# Editing a minibinder against a Pediococcus bacteriocin immunity protein

The target, a bacteriocin immunity protein from Pediococcus: MKKADLINAIDETYKDEEVKKNPDIREFLLKFAQQLSEGRDVGLISVKLSNAITDYSLKNDFIIPKALSDLYAIAAKNAEKYRGIMSTNIWL

The starting design, an 88-residue minibinder: VSERIKRLLREAGISEREFRRRMRELAREALEEALADAEDLGVLDDPDAFSRLLKRRAALRVLAYISELRERAERRRRRRRRRRRGSA

The two are predicted to dock like this:
């Protein structure tokens, strides 16, 4: 997944009406979008984003905005591709 | 089971027994997938890598199920509003 595609997915999630009402979700989405804009690796950010969504989900009984769960599916898939591409078995 | 989940189950029309059955099923499926992933990646003997694979597979399956329940609850709520409006 290209950097622009992940930034767009984060931006669409950020615009969701349920997400707008949730400062904790908003905060980590902005953080990761900023890190992508600063040139951080897309694969690494995908791993970190997927972990942040999982951690948030656990704290909220997996009752989260659908937009965030959709973003998780994207981030988790890209995180698996990142690990496979590296072939150095960098497991986070 | 948390009160948030109990409320969701009532709104979706799902018993706690059915919820627990489905959760056990999702856990089994996530475990099977994580084992397959770990074998393909050559990390069967790496507990930290396996734990991460299992966590992700379980999270994907649980999130999909909870989203389905939320949609089901919303459909049921909308049907109740339509019936009230139609009888008024």
């Amino acid at each position: 997944m290209k950097k622009a595609d992940l930034i767009n997915a984060i931006d669409e999630t950020y615009k969701d009406e349920e997400v707008k009402k949730n400062p904790d979700i908003r905060e980590f989405l902005l953080k990761f979008a900023q890190q992508l804009s600063e040139g951080r690796d897309v694969g690494l950010i995908s791993v970190k984003l997927s972990n942040a969504i999982t951690d948030y989900s656990l704290k909220n009984d997996f009752i989260i905005p659908k937009a965030l769960s959709d973003l998780y599916a994207i981030a988790a898939k890209n995180a698996e591709k990142y690990r496979g591409i590296m072939s150095t078995n960098i497991w986070l | 089971v948390s009160e948030r989940i109990k409320r969701l189950l009532r709104e979706a029309g799902i018993s706690e027994r059915e919820f627990r059955r489905r959760m056990r099923e999702l856990a089994r499926e996530a475990l099977e997938e994580a084992l397959a992933d770990a074998e393909d990646l050559g990390v069967l003997d790496d507990p930290d890598a396996f734990s991460r694979l299992l966590k992700r597979r379980a999270a994907l399956r649980v999130l999909a199920y909870i989203s389905e329940l939320r949609e089901r609850a919303e459909r049921r709520r909308r049907r109740r509003r339509r019936r009230r409006r139609g009888s008024a």

The target site combines a loop, D61 to P65, with neighboring helices. The loop offers hydrophobic F62, I63 and I64, while one helix presents Y72, A73 and A76, then charged K77, E80 and R83. The binder lays helix 3 across this surface, and its helix 1 meets the loop.

All structures and outcomes here are model predictions, so experiments might show different effects. Each design is made from, and compared with, the best so far, called the incumbent. Edits always refer to binder residues.

## The target loop and the surface around Y72

The first design combines R4F and L63Q. Binder R4 hydrogen-bonds to target N60 and touches I63, while binder L63 nestles among target F62, I64, S69 and Y72. The predicted outcome for engagement of the target is a large loss. The variant cannot be placed reliably. Lost hydrogen bonds or a polar amide in a hydrophobic patch could each be responsible.

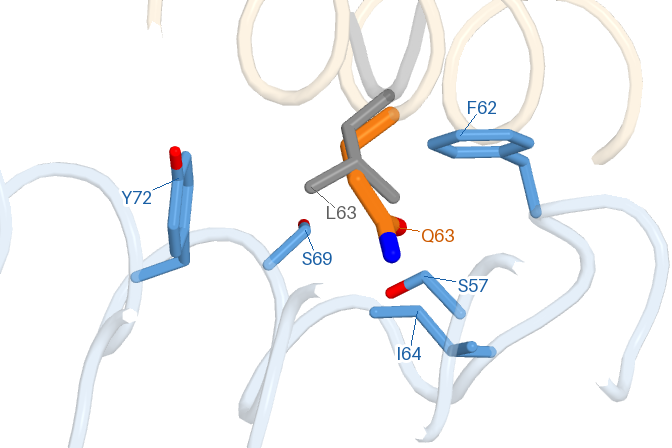
L63Q overlaid on the incumbent's pose, with the old side chain gray, the new one orange, and target S57, F62, I64, S69 and Y72 blue. The close-ups each come from a single predicted structure, whose polar contacts are dashed; the description keeps to bonds found in a majority of the models.

Next come L41R and L60R. Binder L41 has no consistent target contact, whereas L60 rests against target Y72 and A73. In this variant, the binder's modelled hold is far weaker. No dependable arrangement emerges, plausibly because a charge suits that nonpolar surface poorly, though L41R may contribute.

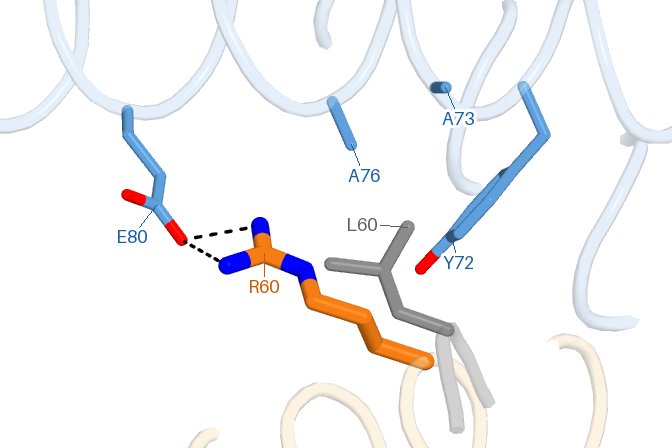
L60R beside target Y72, A73, A76 and E80.

R4L replaces the arginine bonded to target N60, and R52D replaces one touching target W91 near the like-charged R83. The predicted change in binding is a decrease. Binder D52 forms a salt bridge with target R83, but L4 only grazes target N60, D61 and I63. The lost hydrogen bonds may outweigh the new charge pair.

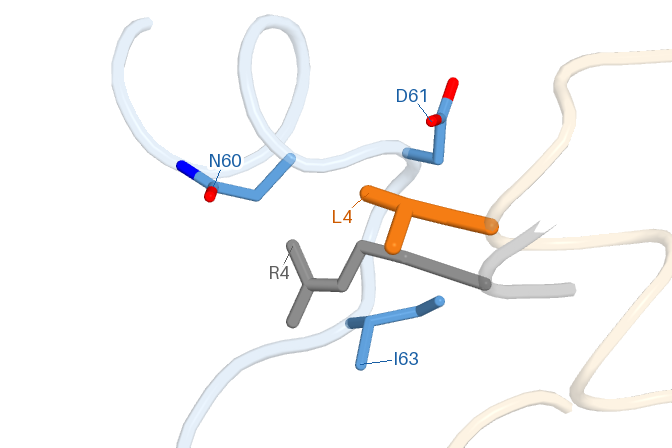
R4L beside target N60, D61 and I63.

S2H and R4H alter the binder residues that hydrogen-bond to target D61 and N60, respectively. This variant's computed binding falls far short of the incumbent's. Its placement is uncertain; histidine rings may be unable to reproduce the geometry of a small serine or a long arginine.

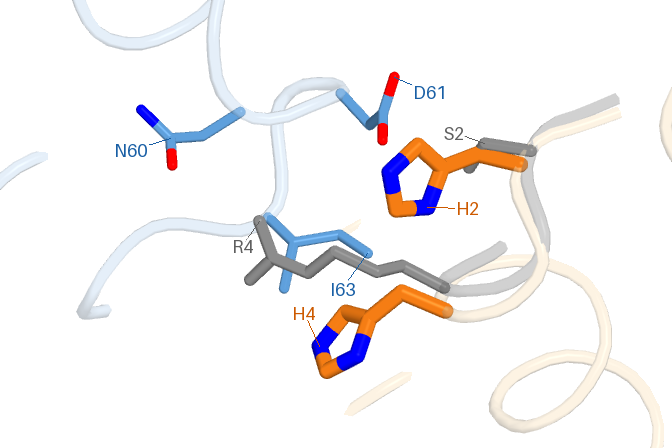
R4H and S2H overlaid on the incumbent's pose, with target N60, D61 and I63.

A49L changes a binder position without a regular partner, while V62E replaces a valine lying against target F62. The expected result for target engagement is a large loss. There is no trustworthy bound structure to inspect, but a carboxylate is probably a poor neighbor for phenylalanine. The share due to A49L is unknown.

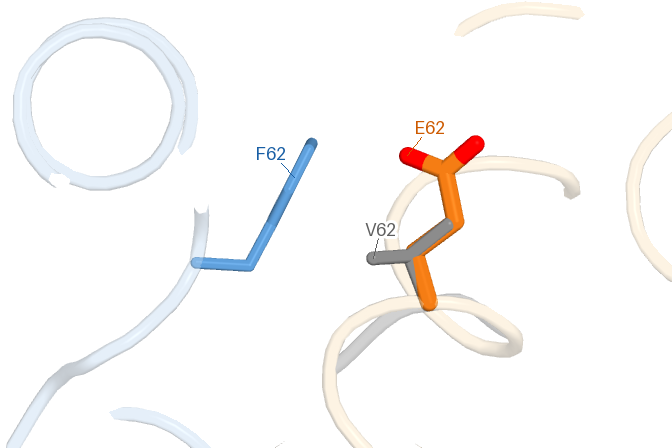
V62E beside target F62.

## Helix 3 along the target's helices

E39R and R56M come together. Binder E39 makes no lasting target contact. Binder R56 hydrogen-bonds to target S50 and, through backbone, Y72, and forms a salt bridge with E80 close to the positive R83. The binder's predicted hold is stronger, and this design becomes the incumbent, carrying both edits forward.

Binder R39 remains unengaged, while M56 lies against target A76 and E80. Target E80 also gains a salt bridge from binder R52 and a contact from binder L53. Methionine may relieve repulsion while another arginine takes over the charge pairing, although neither edit is tested alone.

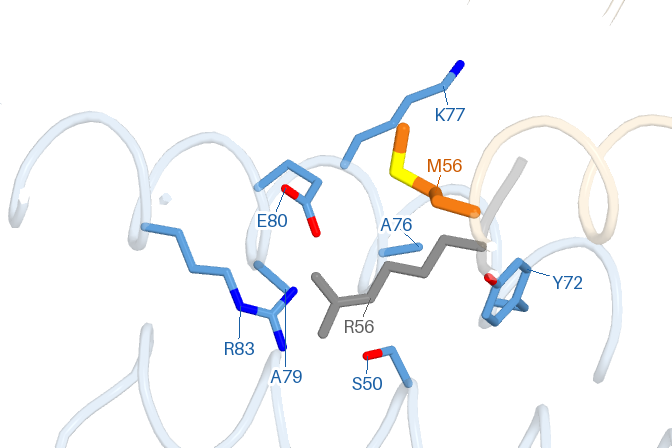
R56M among target S50, Y72, A76, K77, A79, E80 and R83.

A59M lengthens a binder side chain that touches target Y72. The computed change in binding is an increase, and the edit joins the incumbent. Binder M59 keeps target Y72 and also reaches T54 and F62, suggesting that its flexible, nonpolar chain fills space that alanine leaves empty.

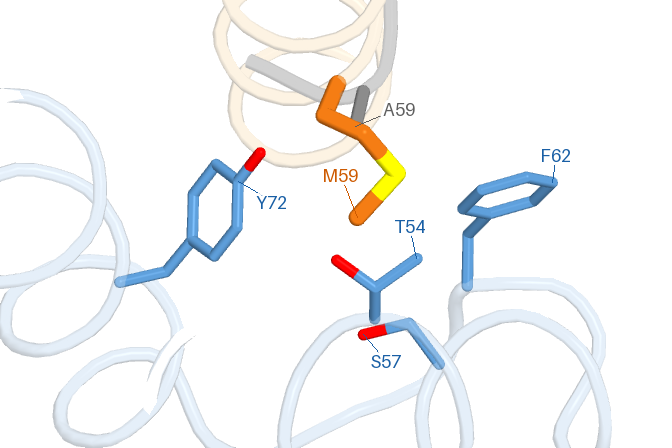
A59M among target T54, S57, F62 and Y72.

## The rim of the interface and the binder's tail

R70K edits a binder arginine that pairs with target E18, touches I63 and hydrogen-bonds to the I64 backbone. Predicted binding roughly parallels that of the incumbent, which stays. Lysine loses the contact with target I63 but preserves the salt bridge and hydrogen bond, which may be what matters most here.

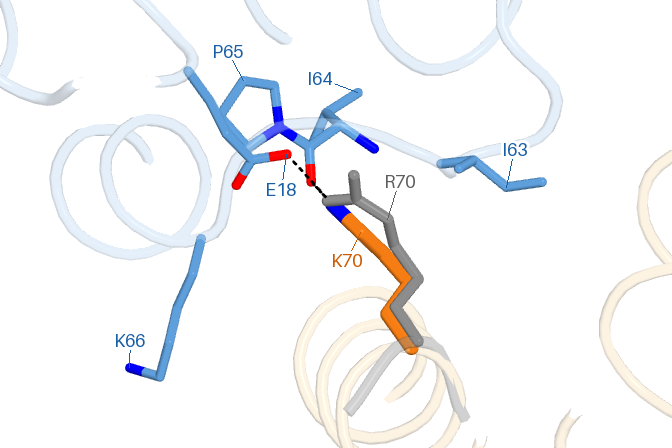
R70K near target E18, I63, I64, P65 and K66.

R4H now accompanies V62W. Binder R4 engages target N60 and I63, and binder V62 meets target F62. The modelled effect on engagement is a loss. Binder W62 still meets target F62, but H4 touches target D61 without the N60 hydrogen bonds, and binder I5 loses its contact with target D61. Weaker anchoring of helix 1 is a likely cause, though tryptophan's bulk could also matter.

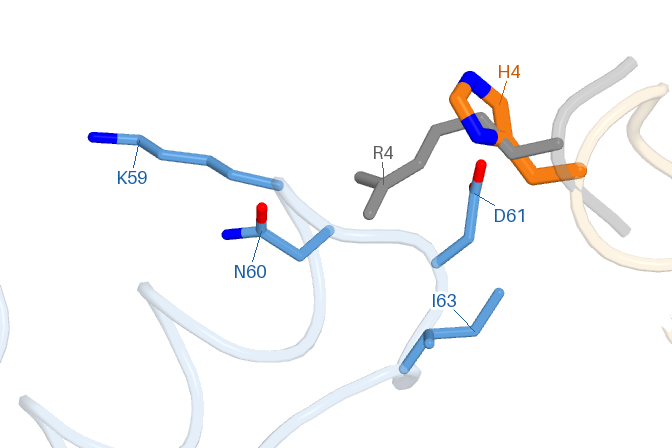
R4H near target K59, N60, D61 and I63.

R52Q removes a binder charge that pairs with target E80 while lying against R83. The binder's expected hold is about unchanged, so the incumbent keeps arginine. Glutamine touches target R83 and hydrogen-bonds to it. That bond and reduced repulsion may offset the lost salt bridge.

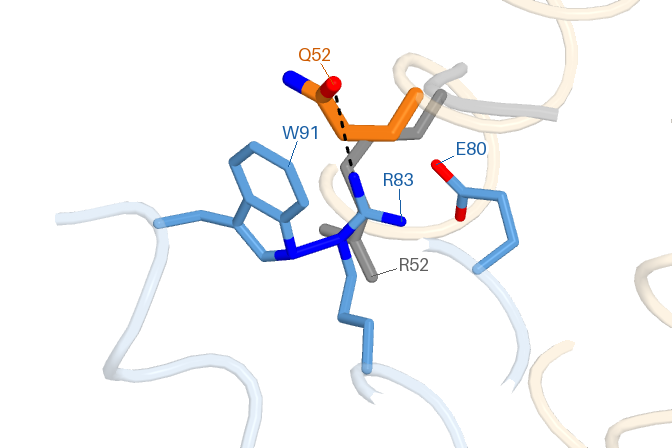
R52Q near target E80, R83 and W91.

R57I replaces a binder arginine near target K77, and R70N replaces the one engaging target E18, I63 and I64. Binding is predicted to decrease sharply. Binder I57 finds no stable partner, and N70 merely brushes target I63. Short, neutral asparagine apparently cannot keep the polar links that lysine preserves, although R57I may add to the cost.

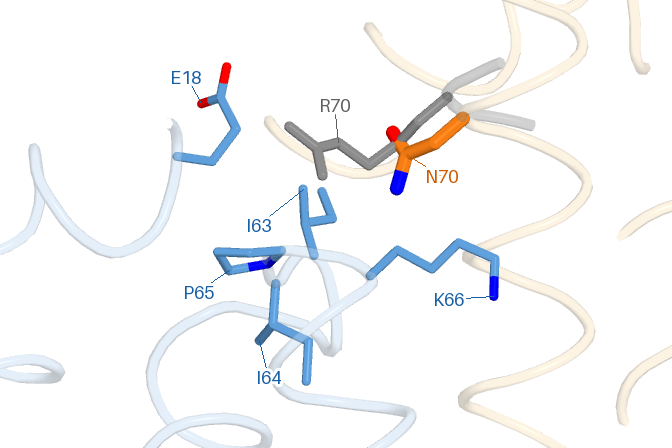
R70N near target E18, I63, I64, P65 and K66.

S87A changes a residue in the binder's tail with no persistent target contact. Computed binding about matches the incumbent's, and the edit is not kept. Alanine is likewise unengaged, which probably explains the indifference.

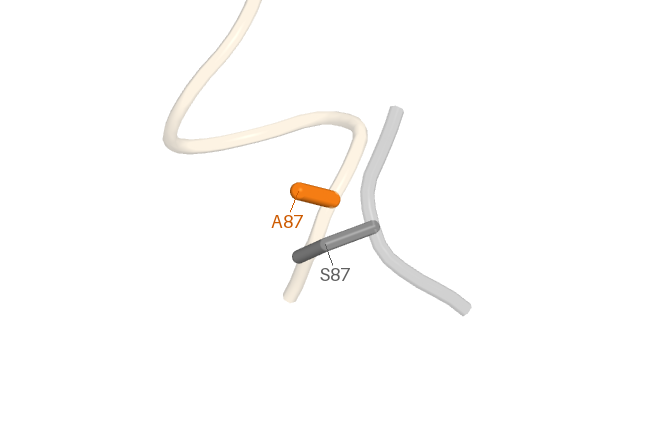
Binder S87A, with no target residue close enough to draw.

## The contacts around target F62, I63 and Y72

L63V shortens the binder leucine seated among target F62, I64, S69 and Y72. The predicted outcome for engagement is a loss. Valine retains only target F62 and I64, and the binder shifts. Binder R52 gains contact with target E80, and binder M56 with target Y72 and A73, but binder R4, I5 and I66 lose packing against target N60, I63 and F62, respectively. Leucine's reach seems to keep the binder seated on loop and helix together.

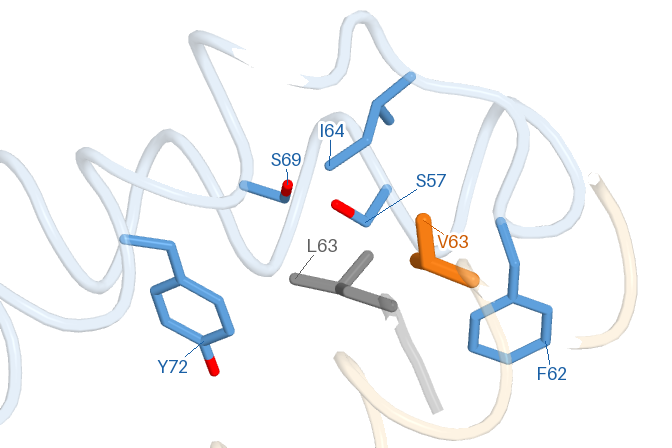
L63V among target S57, F62, I64, S69 and Y72.

L60F puts an aromatic ring where the binder's leucine meets target Y72 and A73. The modelled hold is weaker. Phenylalanine retains only target A73, suggesting that a rigid ring fits this surface less well than a branched chain.

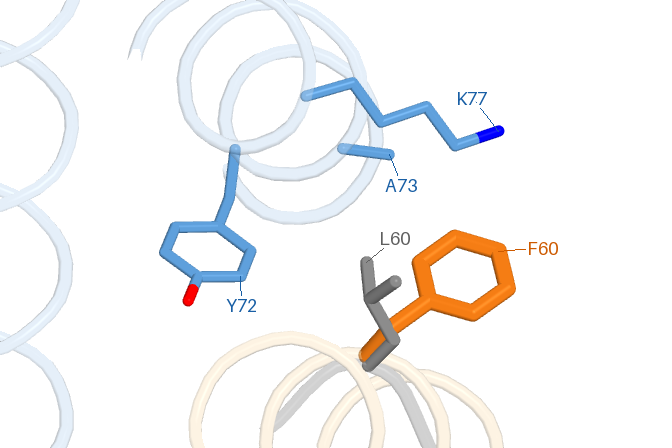
L60F beside target Y72, A73 and K77.

R4T and M59Q replace the binder arginine at target N60 and I63 and the methionine spanning target T54, F62 and Y72. The computed change in binding is a large decrease. No reliable placement is found. Threonine may be too short to replace arginine, and glutamine too polar to replace methionine, but their effects cannot be separated.

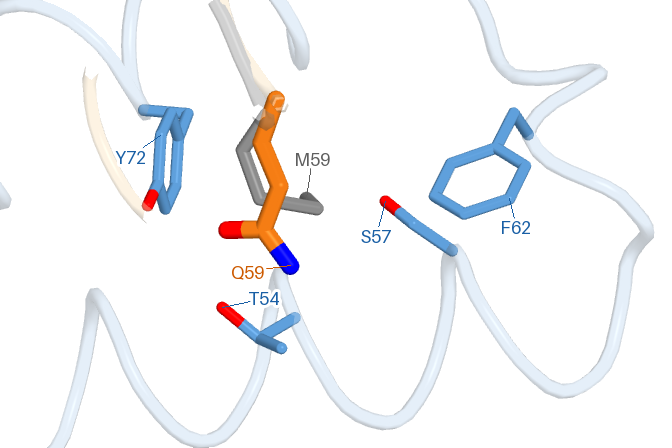
M59Q overlaid on the incumbent's pose, with target T54, S57, F62 and Y72.

I5V trims a binder side chain resting on target D61 and I63. Predicted binding is about level with the incumbent's, so isoleucine stays. Valine only skims both residues, suggesting that close packing here contributes little.

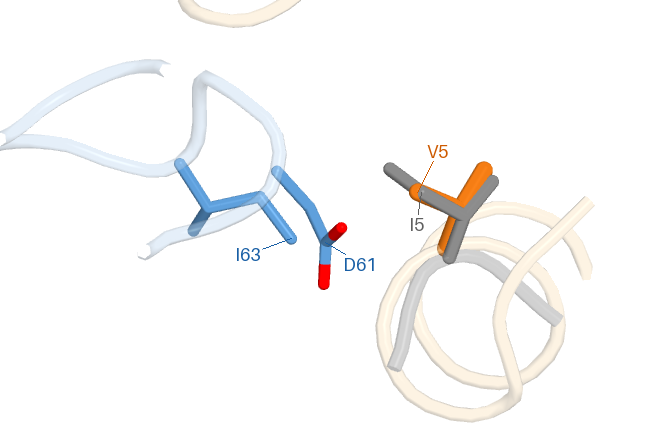
I5V beside target D61 and I63.

## The interface as a whole

The best design carries E39R, R56M and A59M, and its predicted binding is far better than the starting design's.

Its sequence: VSERIKRLLREAGISEREFRRRMRELAREALEEALADARDLGVLDDPDAFSRLLKMRAMLRVLAYISELRERAERRRRRRRRRRRGSA

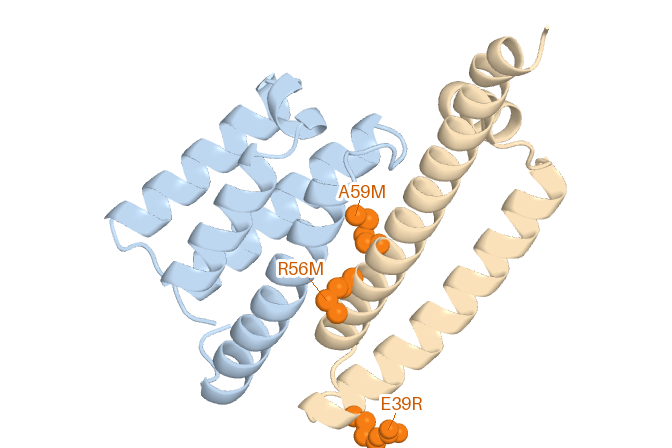
The whole complex, with the target pale blue, the binder pale orange, and the side chains changed by E39R, R56M and A59M as orange spheres.

The predictions favor a well-fitted hydrophobic face on binder helix 3. Single edits give the clearest evidence: methionine at 59 reaches target T54, F62 and Y72, while leucines at 60 and 63 keep contacts with target Y72 that phenylalanine and valine, respectively, lose. Binder V62 and I66 complete the cover over target F62. Methionine at 56, which ends up against target A76 and K77, is favored in company with E39R.

Around that face, the predictions favor arginine at binder position 4 for target N60, although it is only ever replaced alongside another edit, and arginine or lysine at 70 for target E18 and the I64 backbone. The binder tolerates glutamine at 52, valine at 5 and alanine at 87.

The paired edits suggest avoiding charged or polar side chains at binder positions 59, 60, 62 and 63, and shorter, neutral replacements at 4 and 70. Even among nonpolar residues, the predictions favor matching the shape of the surface over simply adding bulk.